Designing a small helical binder for 4-carboxymuconolactone decarboxylase

How does a small protein grip a mostly helical surface where greasy and charged side chains lie side by side? It has to cover the hydrophobic groups without stranding the polar ones away from water or a partner. That is the problem posed by this site on bacterial 4-carboxymuconolactone decarboxylase. All structures and outcomes here come from comparing computer-predicted complexes, not from measurement.

The target sequence is: MQDISPDLAKYTIEYPFGDIYARKGLDLKSREIATVAALTALGNCAPQLKVHLNAALNVGCNEEEIKEVIIQMSGYAGFPAALNGMFAFKEVLAERTANHNS

The starting 75-residue binder is: MTLDEIKELVEENLDNEEVVKTVLKELIKELGGFTEGDDEFASEIAKRVYRKWKEHGFDDPEERRQLFKIFISFI

Folding the sequences together gives this model.
Amino acid sequence: MQDISPDLAKYTIEYPFGDIYARKGLDLKSREIATVAALTALGNCAPQLKVHLNAALNVGCNEEEIKEVIIQMSGYAGFPAALNGMFAFKEVLAERTANHNS
Amino acid sequence: MTLDEIKELVEENLDNEEVVKTVLKELIKELGGFTEGDDEFASEIAKRVYRKWKEHGFDDPEERRQLFKIFISFI
């Protein structure tokens, strides 16, 4: 990213990590749950969804909590979006198991 | 600094402000794909992020640790 657009690389780092995630009104676990919900509902963000599924686990969400968030999106974005979110989560869990065993 | 070394620092010593600044700079380098010649660019971004953290009162080591874990998820 920096080699193509230094300003975009700068903005995508500084704003989320310097401003949004630093705001006191919501804890980071809750912020990751909200992000997983939004990216699942959008339905076309699989690479970014997988990043934030990992982030949710890393900040203390358990597998059942994340599954519940994805299931809930079936009511707001339909079953295709929710199923694709669950497939992304299955991939994240498989990758984490492979890294643990290697 | 290797990603494993950065991860170790994230699990320790975040009550030390110099460690915090070092971790932030190193994570920005990894996230942006910056080479050795881009160290100053990453350093300036890190300074601005740290300043914003101070402005927001985002000072708690445990909250910073969680944000660093989110950072690492992008790498």

The binder's second and third helices lie along target residues P6 to A22, while its fourth reaches F17, Y21, L28, E32 and the stretch from V51 to V59. Each mutant is made from, and compared with, the incumbent, the best design so far. Swaps always refer to binder residues.

What does F71->M do in the fourth helix? Predicted affinity increases, and this mutant becomes the incumbent. F71 touches target I13 and F17, whereas methionine touches only F17. Around it, binder L31 now reaches F17, V49 reaches G18 and Q66 reaches L28. A flexible hydrophobic chain may let these neighbours settle closer than the rigid ring does.

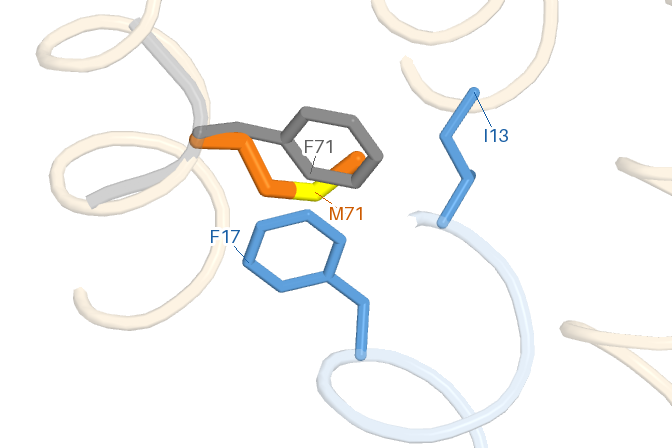
F71->M beside target I13 and F17, with the old side chain gray, the new one orange and target residues blue. The close-ups each come from a single predicted structure, whose polar contacts are dashed; the discussion ignores those that don't recur across predictions.

How does R48->L + F58->M + L67->F fare? The modelled interface deteriorates sharply, and no reliable binding arrangement emerges. In the incumbent, R48 forms a salt bridge with target E14, F58 rests on A22, and L67 lies against F17 and Y21. Leucine cannot keep that charge pair, but any of the three swaps could be responsible.

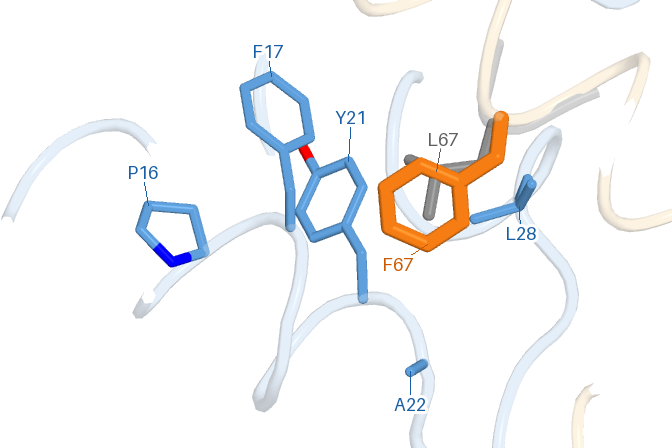
L67->F with target F17, Y21, A22 and L28.

What about F41->Q + Q66->I + S73->Y? Predicted affinity is far lower, with no trustworthy placement of the binder. F41 normally covers target P6, Q66 hydrogen-bonds to the V59 backbone, and S73 bonds to N58 and the A55 backbone. Tyrosine may be too large for the serine's spot, though it is not tested alone.

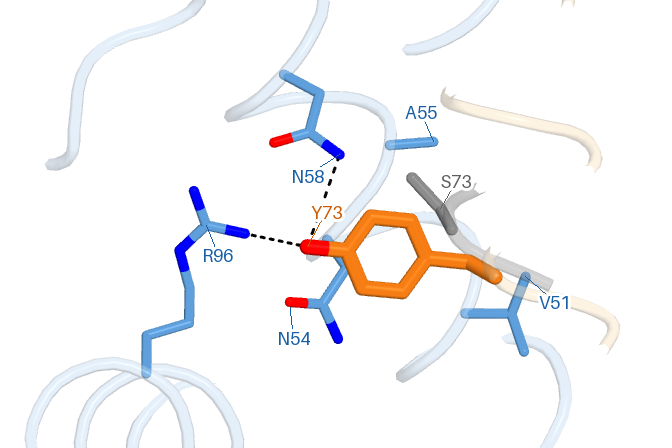
S73->Y with target V51, N54, A55 and N58.

What comes of V23->A + L31->I + H56->N? Predicted affinity is essentially unchanged, so the incumbent stays. Position 23 has no consistent target contact either way. I31 keeps target I13 but lets go of F17, and N56 keeps A22 but loses the hydrogen bond to D19. The backbone of binder K69 gains a bond to N58, so small effects may cancel.

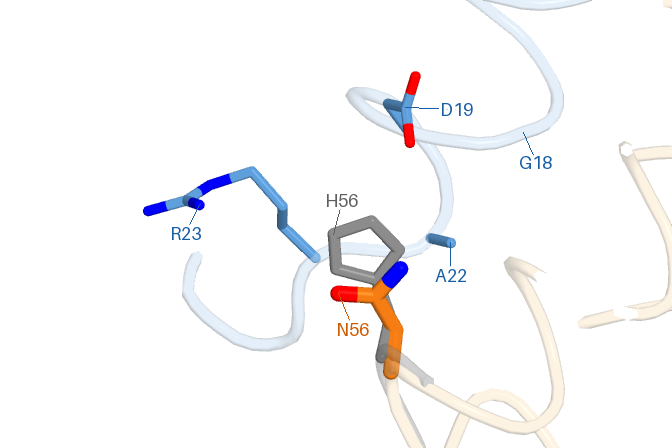
H56->N with target G18, D19, A22 and R23.

How does the third helix take W53->H? The mutant is predicted to bind more weakly. Histidine preserves tryptophan's hydrogen bond to the target F17 backbone, but sits against Y21 and A22 instead of G18. Binder H56 also loses D19, while F34 picks up A9. Glycine leaves a helix surface open, and the broad indole ring probably covers it better than the smaller imidazole.

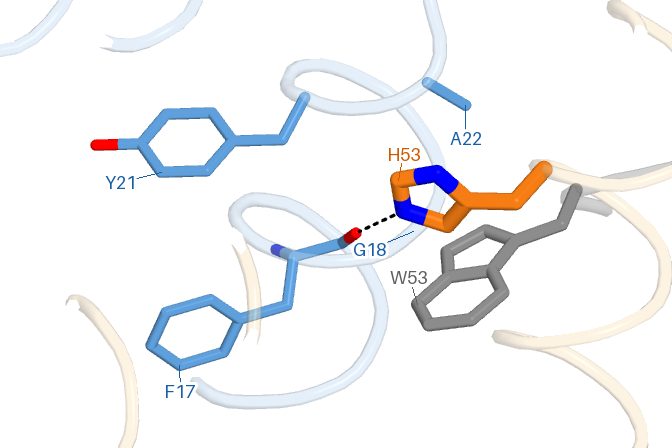
W53->H with target F17, G18, Y21 and A22.

What happens with F58->V, in the loop after that helix? Predicted affinity decreases. Valine still touches target A22, but binder L31 and L67 both leave F17, and L67 takes over from Q66 at L28. The large ring may brace the surrounding helices, although the contacts alone do not settle the cause.

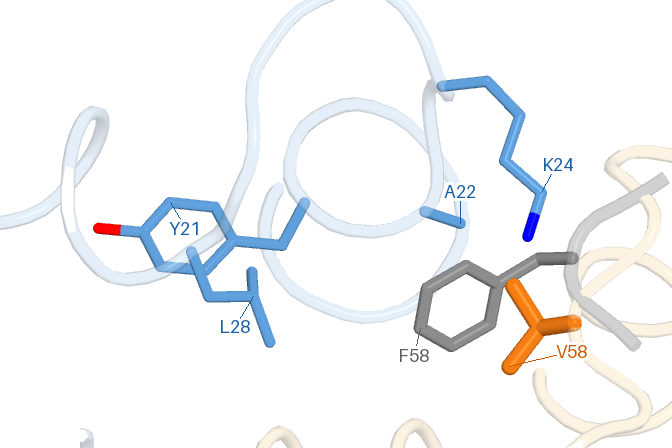
F58->V with target Y21, A22, K24 and L28.

And R48->Y + K69->M + S73->V? This combination is expected to reduce affinity greatly, and the model cannot place the binder with confidence. It removes the charge that pairs with target E14, alters the side chain lying on N58, and replaces a hydrogen-bonding serine with a branched valine. Their separate effects are unknown.

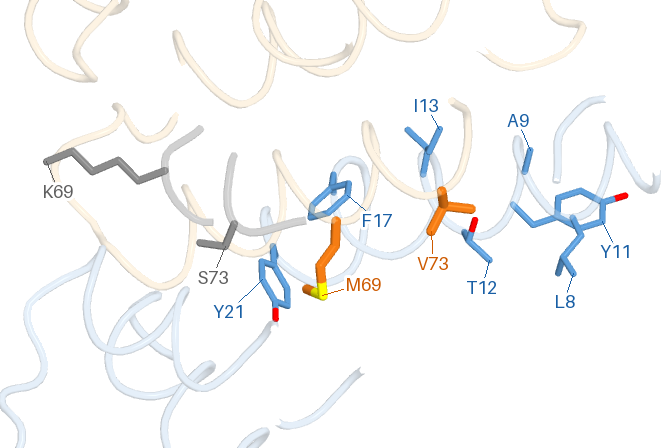
S73->V and K69->M, overlaid on the earlier design's pose, with target residues including I13, F17 and Y21.

What is the effect of Q66->N, a shortening by one carbon? The modelled interface is about as good as before, and the swap is not kept. Asparagine still lies against target L28 and V59 but gives up the bond to the V59 backbone. Binder E63 gains a hydrogen bond to the L28 backbone and L67 gains contact with L28, which may compensate.

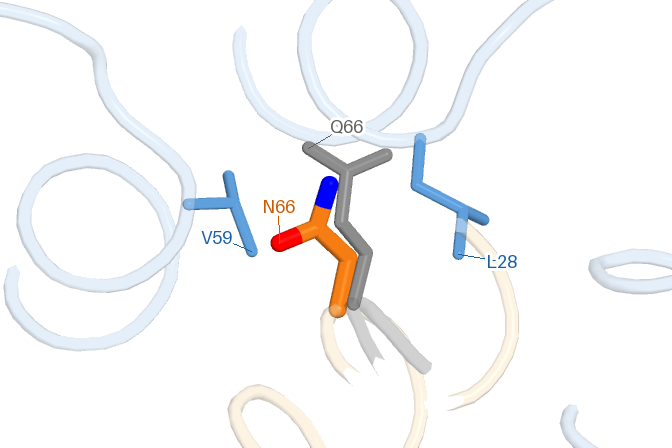
Q66->N with target L28 and V59.

Where does G32->H + V49->Q + M71->W lead? Predicted affinity falls steeply, and no dependable complex is found. G32 only grazes target Q2 and I13, V49 sits against E14 and G18, and M71 meets F17. All three replacements are larger, so crowding is plausible, though no single swap can be blamed.

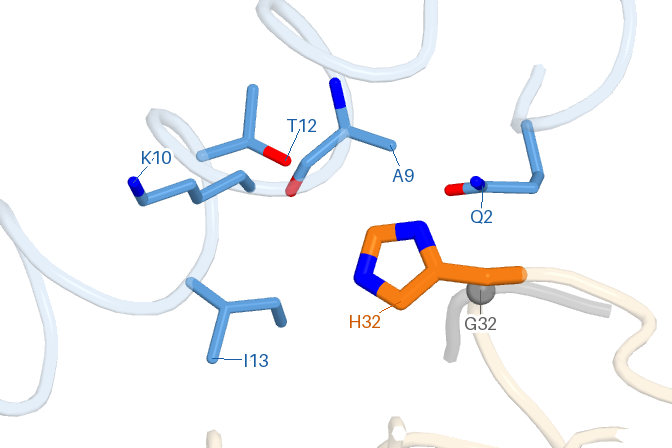
G32->H with target Q2, A9, K10, T12 and I13.

What does F34->I do in the loop after the second helix? Predicted affinity holds steady, and the incumbent remains. Both side chains touch target Q2, and the mutant adds a hydrogen bond between the backbones of binder G32 and Q2. This edge of the interface does not appear to need an aromatic ring.

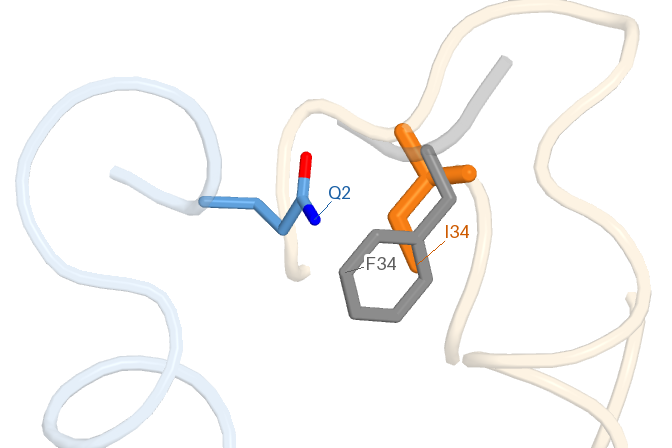
F34->I with target Q2.

How does I45->R play out in the third helix? Predicted affinity is lower. Arginine keeps isoleucine's contacts with target K10 and E14 and adds a salt bridge to E14, but binder L31 loses F17, V49 loses G18, and R48 moves away from K10. Since R48 already pairs with E14, a second positive charge may add too little to repay the disturbed packing.

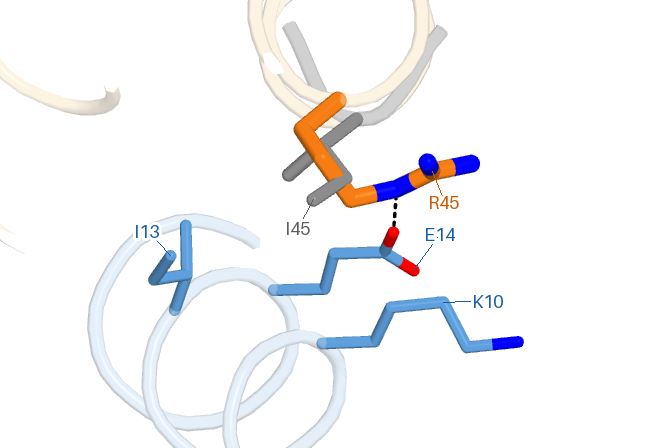
I45->R with target K10, I13 and E14.

What follows from K69->R + S73->A + F74->H, all in the fourth helix? The modelled interface improves, making this mutant the incumbent. R69 stays against target N58 and adds a hydrogen bond to it involving the backbone. A73 loses both of serine's hydrogen bonds yet still fits against N54 and A55. H74 keeps phenylalanine's contacts with F17 and V51 and now hydrogen-bonds to H52. A polar ring plausibly suits this partly polar spot, and alanine favors helices, but the gain belongs to the three swaps together.

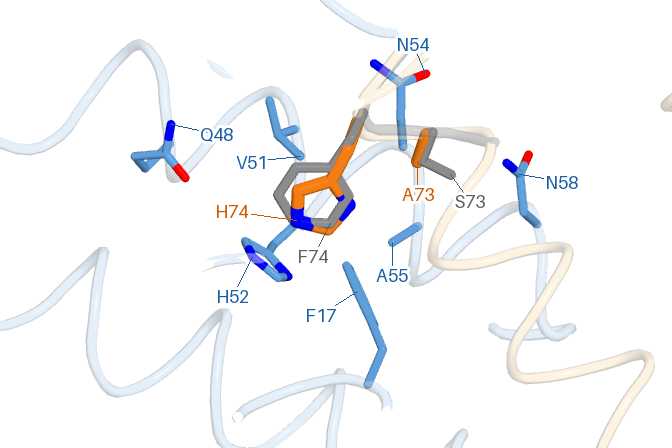
S73->A and F74->H with target F17, V51, H52, N54, A55 and N58.

What results from K52->A + W53->R + R69->H? The mutant is predicted to bind far more weakly, and its position on the target is uncertain. In the incumbent, K52 forms a salt bridge with target D19, W53 covers G18 and R69 lies on N58. Losing the tryptophan may contribute, as W53->H suggests, but the other swaps could matter as much.

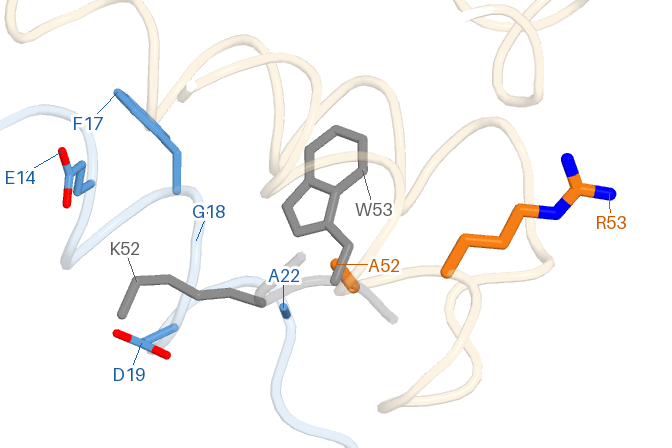
K52->A and W53->R, overlaid on the earlier design's pose, with target E14, F17, G18, D19 and A22.

How about I28->K + F34->L + R48->L? The modelled interface deteriorates severely, leaving no credible pose. The swaps put a charge where I28 meets hydrophobic target I13, alter the contact with Q2, and remove the partner of E14. Every mutant lacking R48 fares badly, but each carries other swaps, so its importance remains an inference.

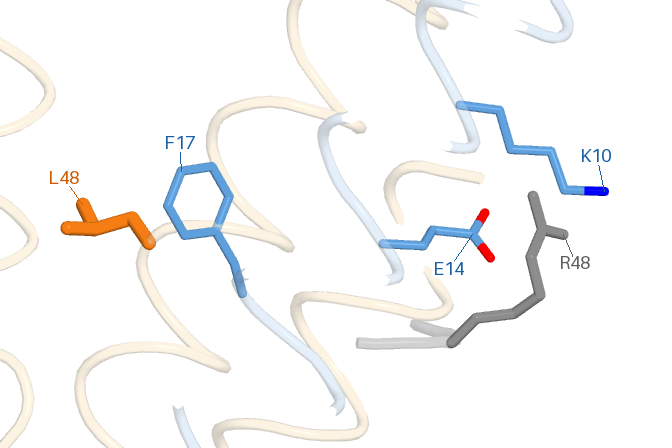
R48->L, overlaid on the earlier design's pose, with target K10, E14 and F17.

What does H56->N do on its own? Predicted affinity stays about level, and the incumbent is retained. Asparagine again keeps target A22 and loses D19. That hydrogen bond seems dispensable, perhaps because binder K52 already pairs with the aspartate.

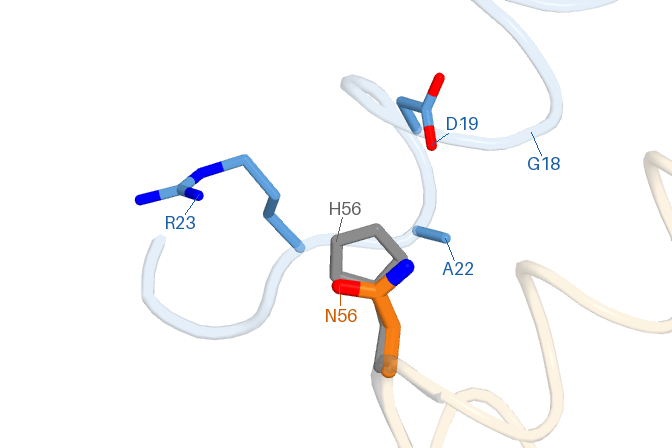
H56->N with target G18, D19, A22 and R23.

What if L67->G removes a side chain from the fourth helix? There is no clear change in predicted affinity, and the swap is not adopted. Leucine lies against target F17 and Y21, while glycine merely brushes L28. The contacts do not explain why this loss costs so little.

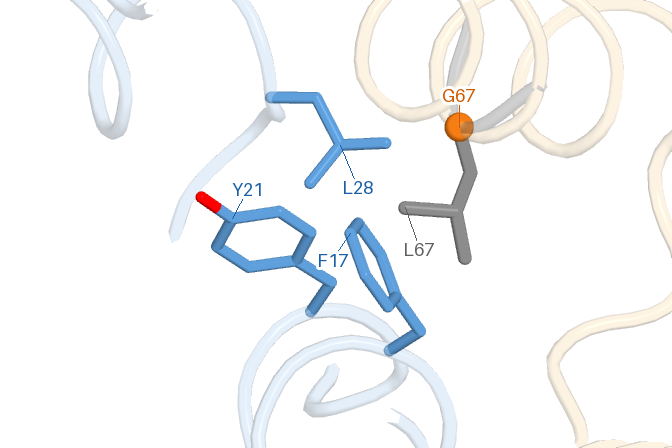
L67->G with target F17, Y21 and L28.

And how does H56->K compare? It is predicted to bind about as tightly as the incumbent, which stays. Lysine touches target D19 and A22 and replaces the hydrogen bond to D19 with a salt bridge, while binder W53 loses contact with G18. The new charge pair may be worth little, or may be offset by that loss.

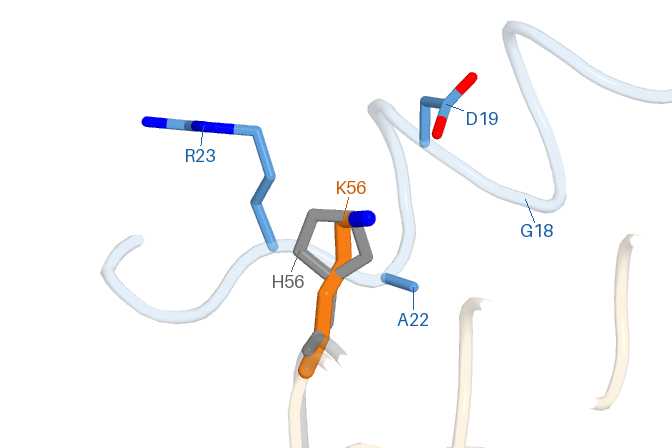
H56->K with target G18, D19, A22 and R23.

The best design overall carries F71->M + K69->R + S73->A + F74->H. Its interface is modelled with confidence, and its predicted affinity is much higher than that of the starting binder.

Its sequence is: MTLDEIKELVEENLDNEEVVKTVLKELIKELGGFTEGDDEFASEIAKRVYRKWKEHGFDDPEERRQLFRIMIAHI

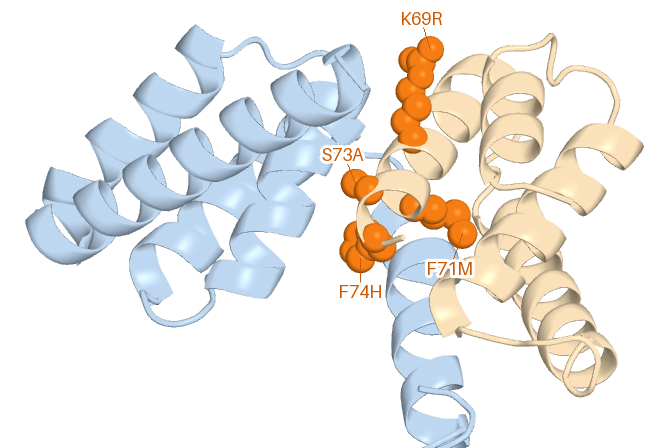
The whole final complex, with the target pale blue, the binder pale orange and side chains that differ from the start as orange spheres.

So what does this target want from a binder? The predictions favor hydrophobic cover over target I13 and F17, supplied by binder I28, L31 and I45 and a flexible methionine at 71. They prefer tryptophan at 53, over G18, and phenylalanine at 58, beside A22. In the fourth helix they favor R69, a small A73 and a hydrogen-bonding H74 as a set. Binder I70 spans target Y21, L28, E32, A55 and V59 but is never varied. Positive charges at 48 and 52, facing target E14 and D19, look worth keeping, although neither is tested alone.

Binder positions 34, 56, 66 and 67 tolerate the single swaps tried there. The predictions argue against shrinking 53 or 58, placing arginine at 45, and, more tentatively, adding bulk at 32, 49, 71 or 73. Neither added salt bridge raises predicted affinity, so a new polar contact is best weighed against the packing it displaces.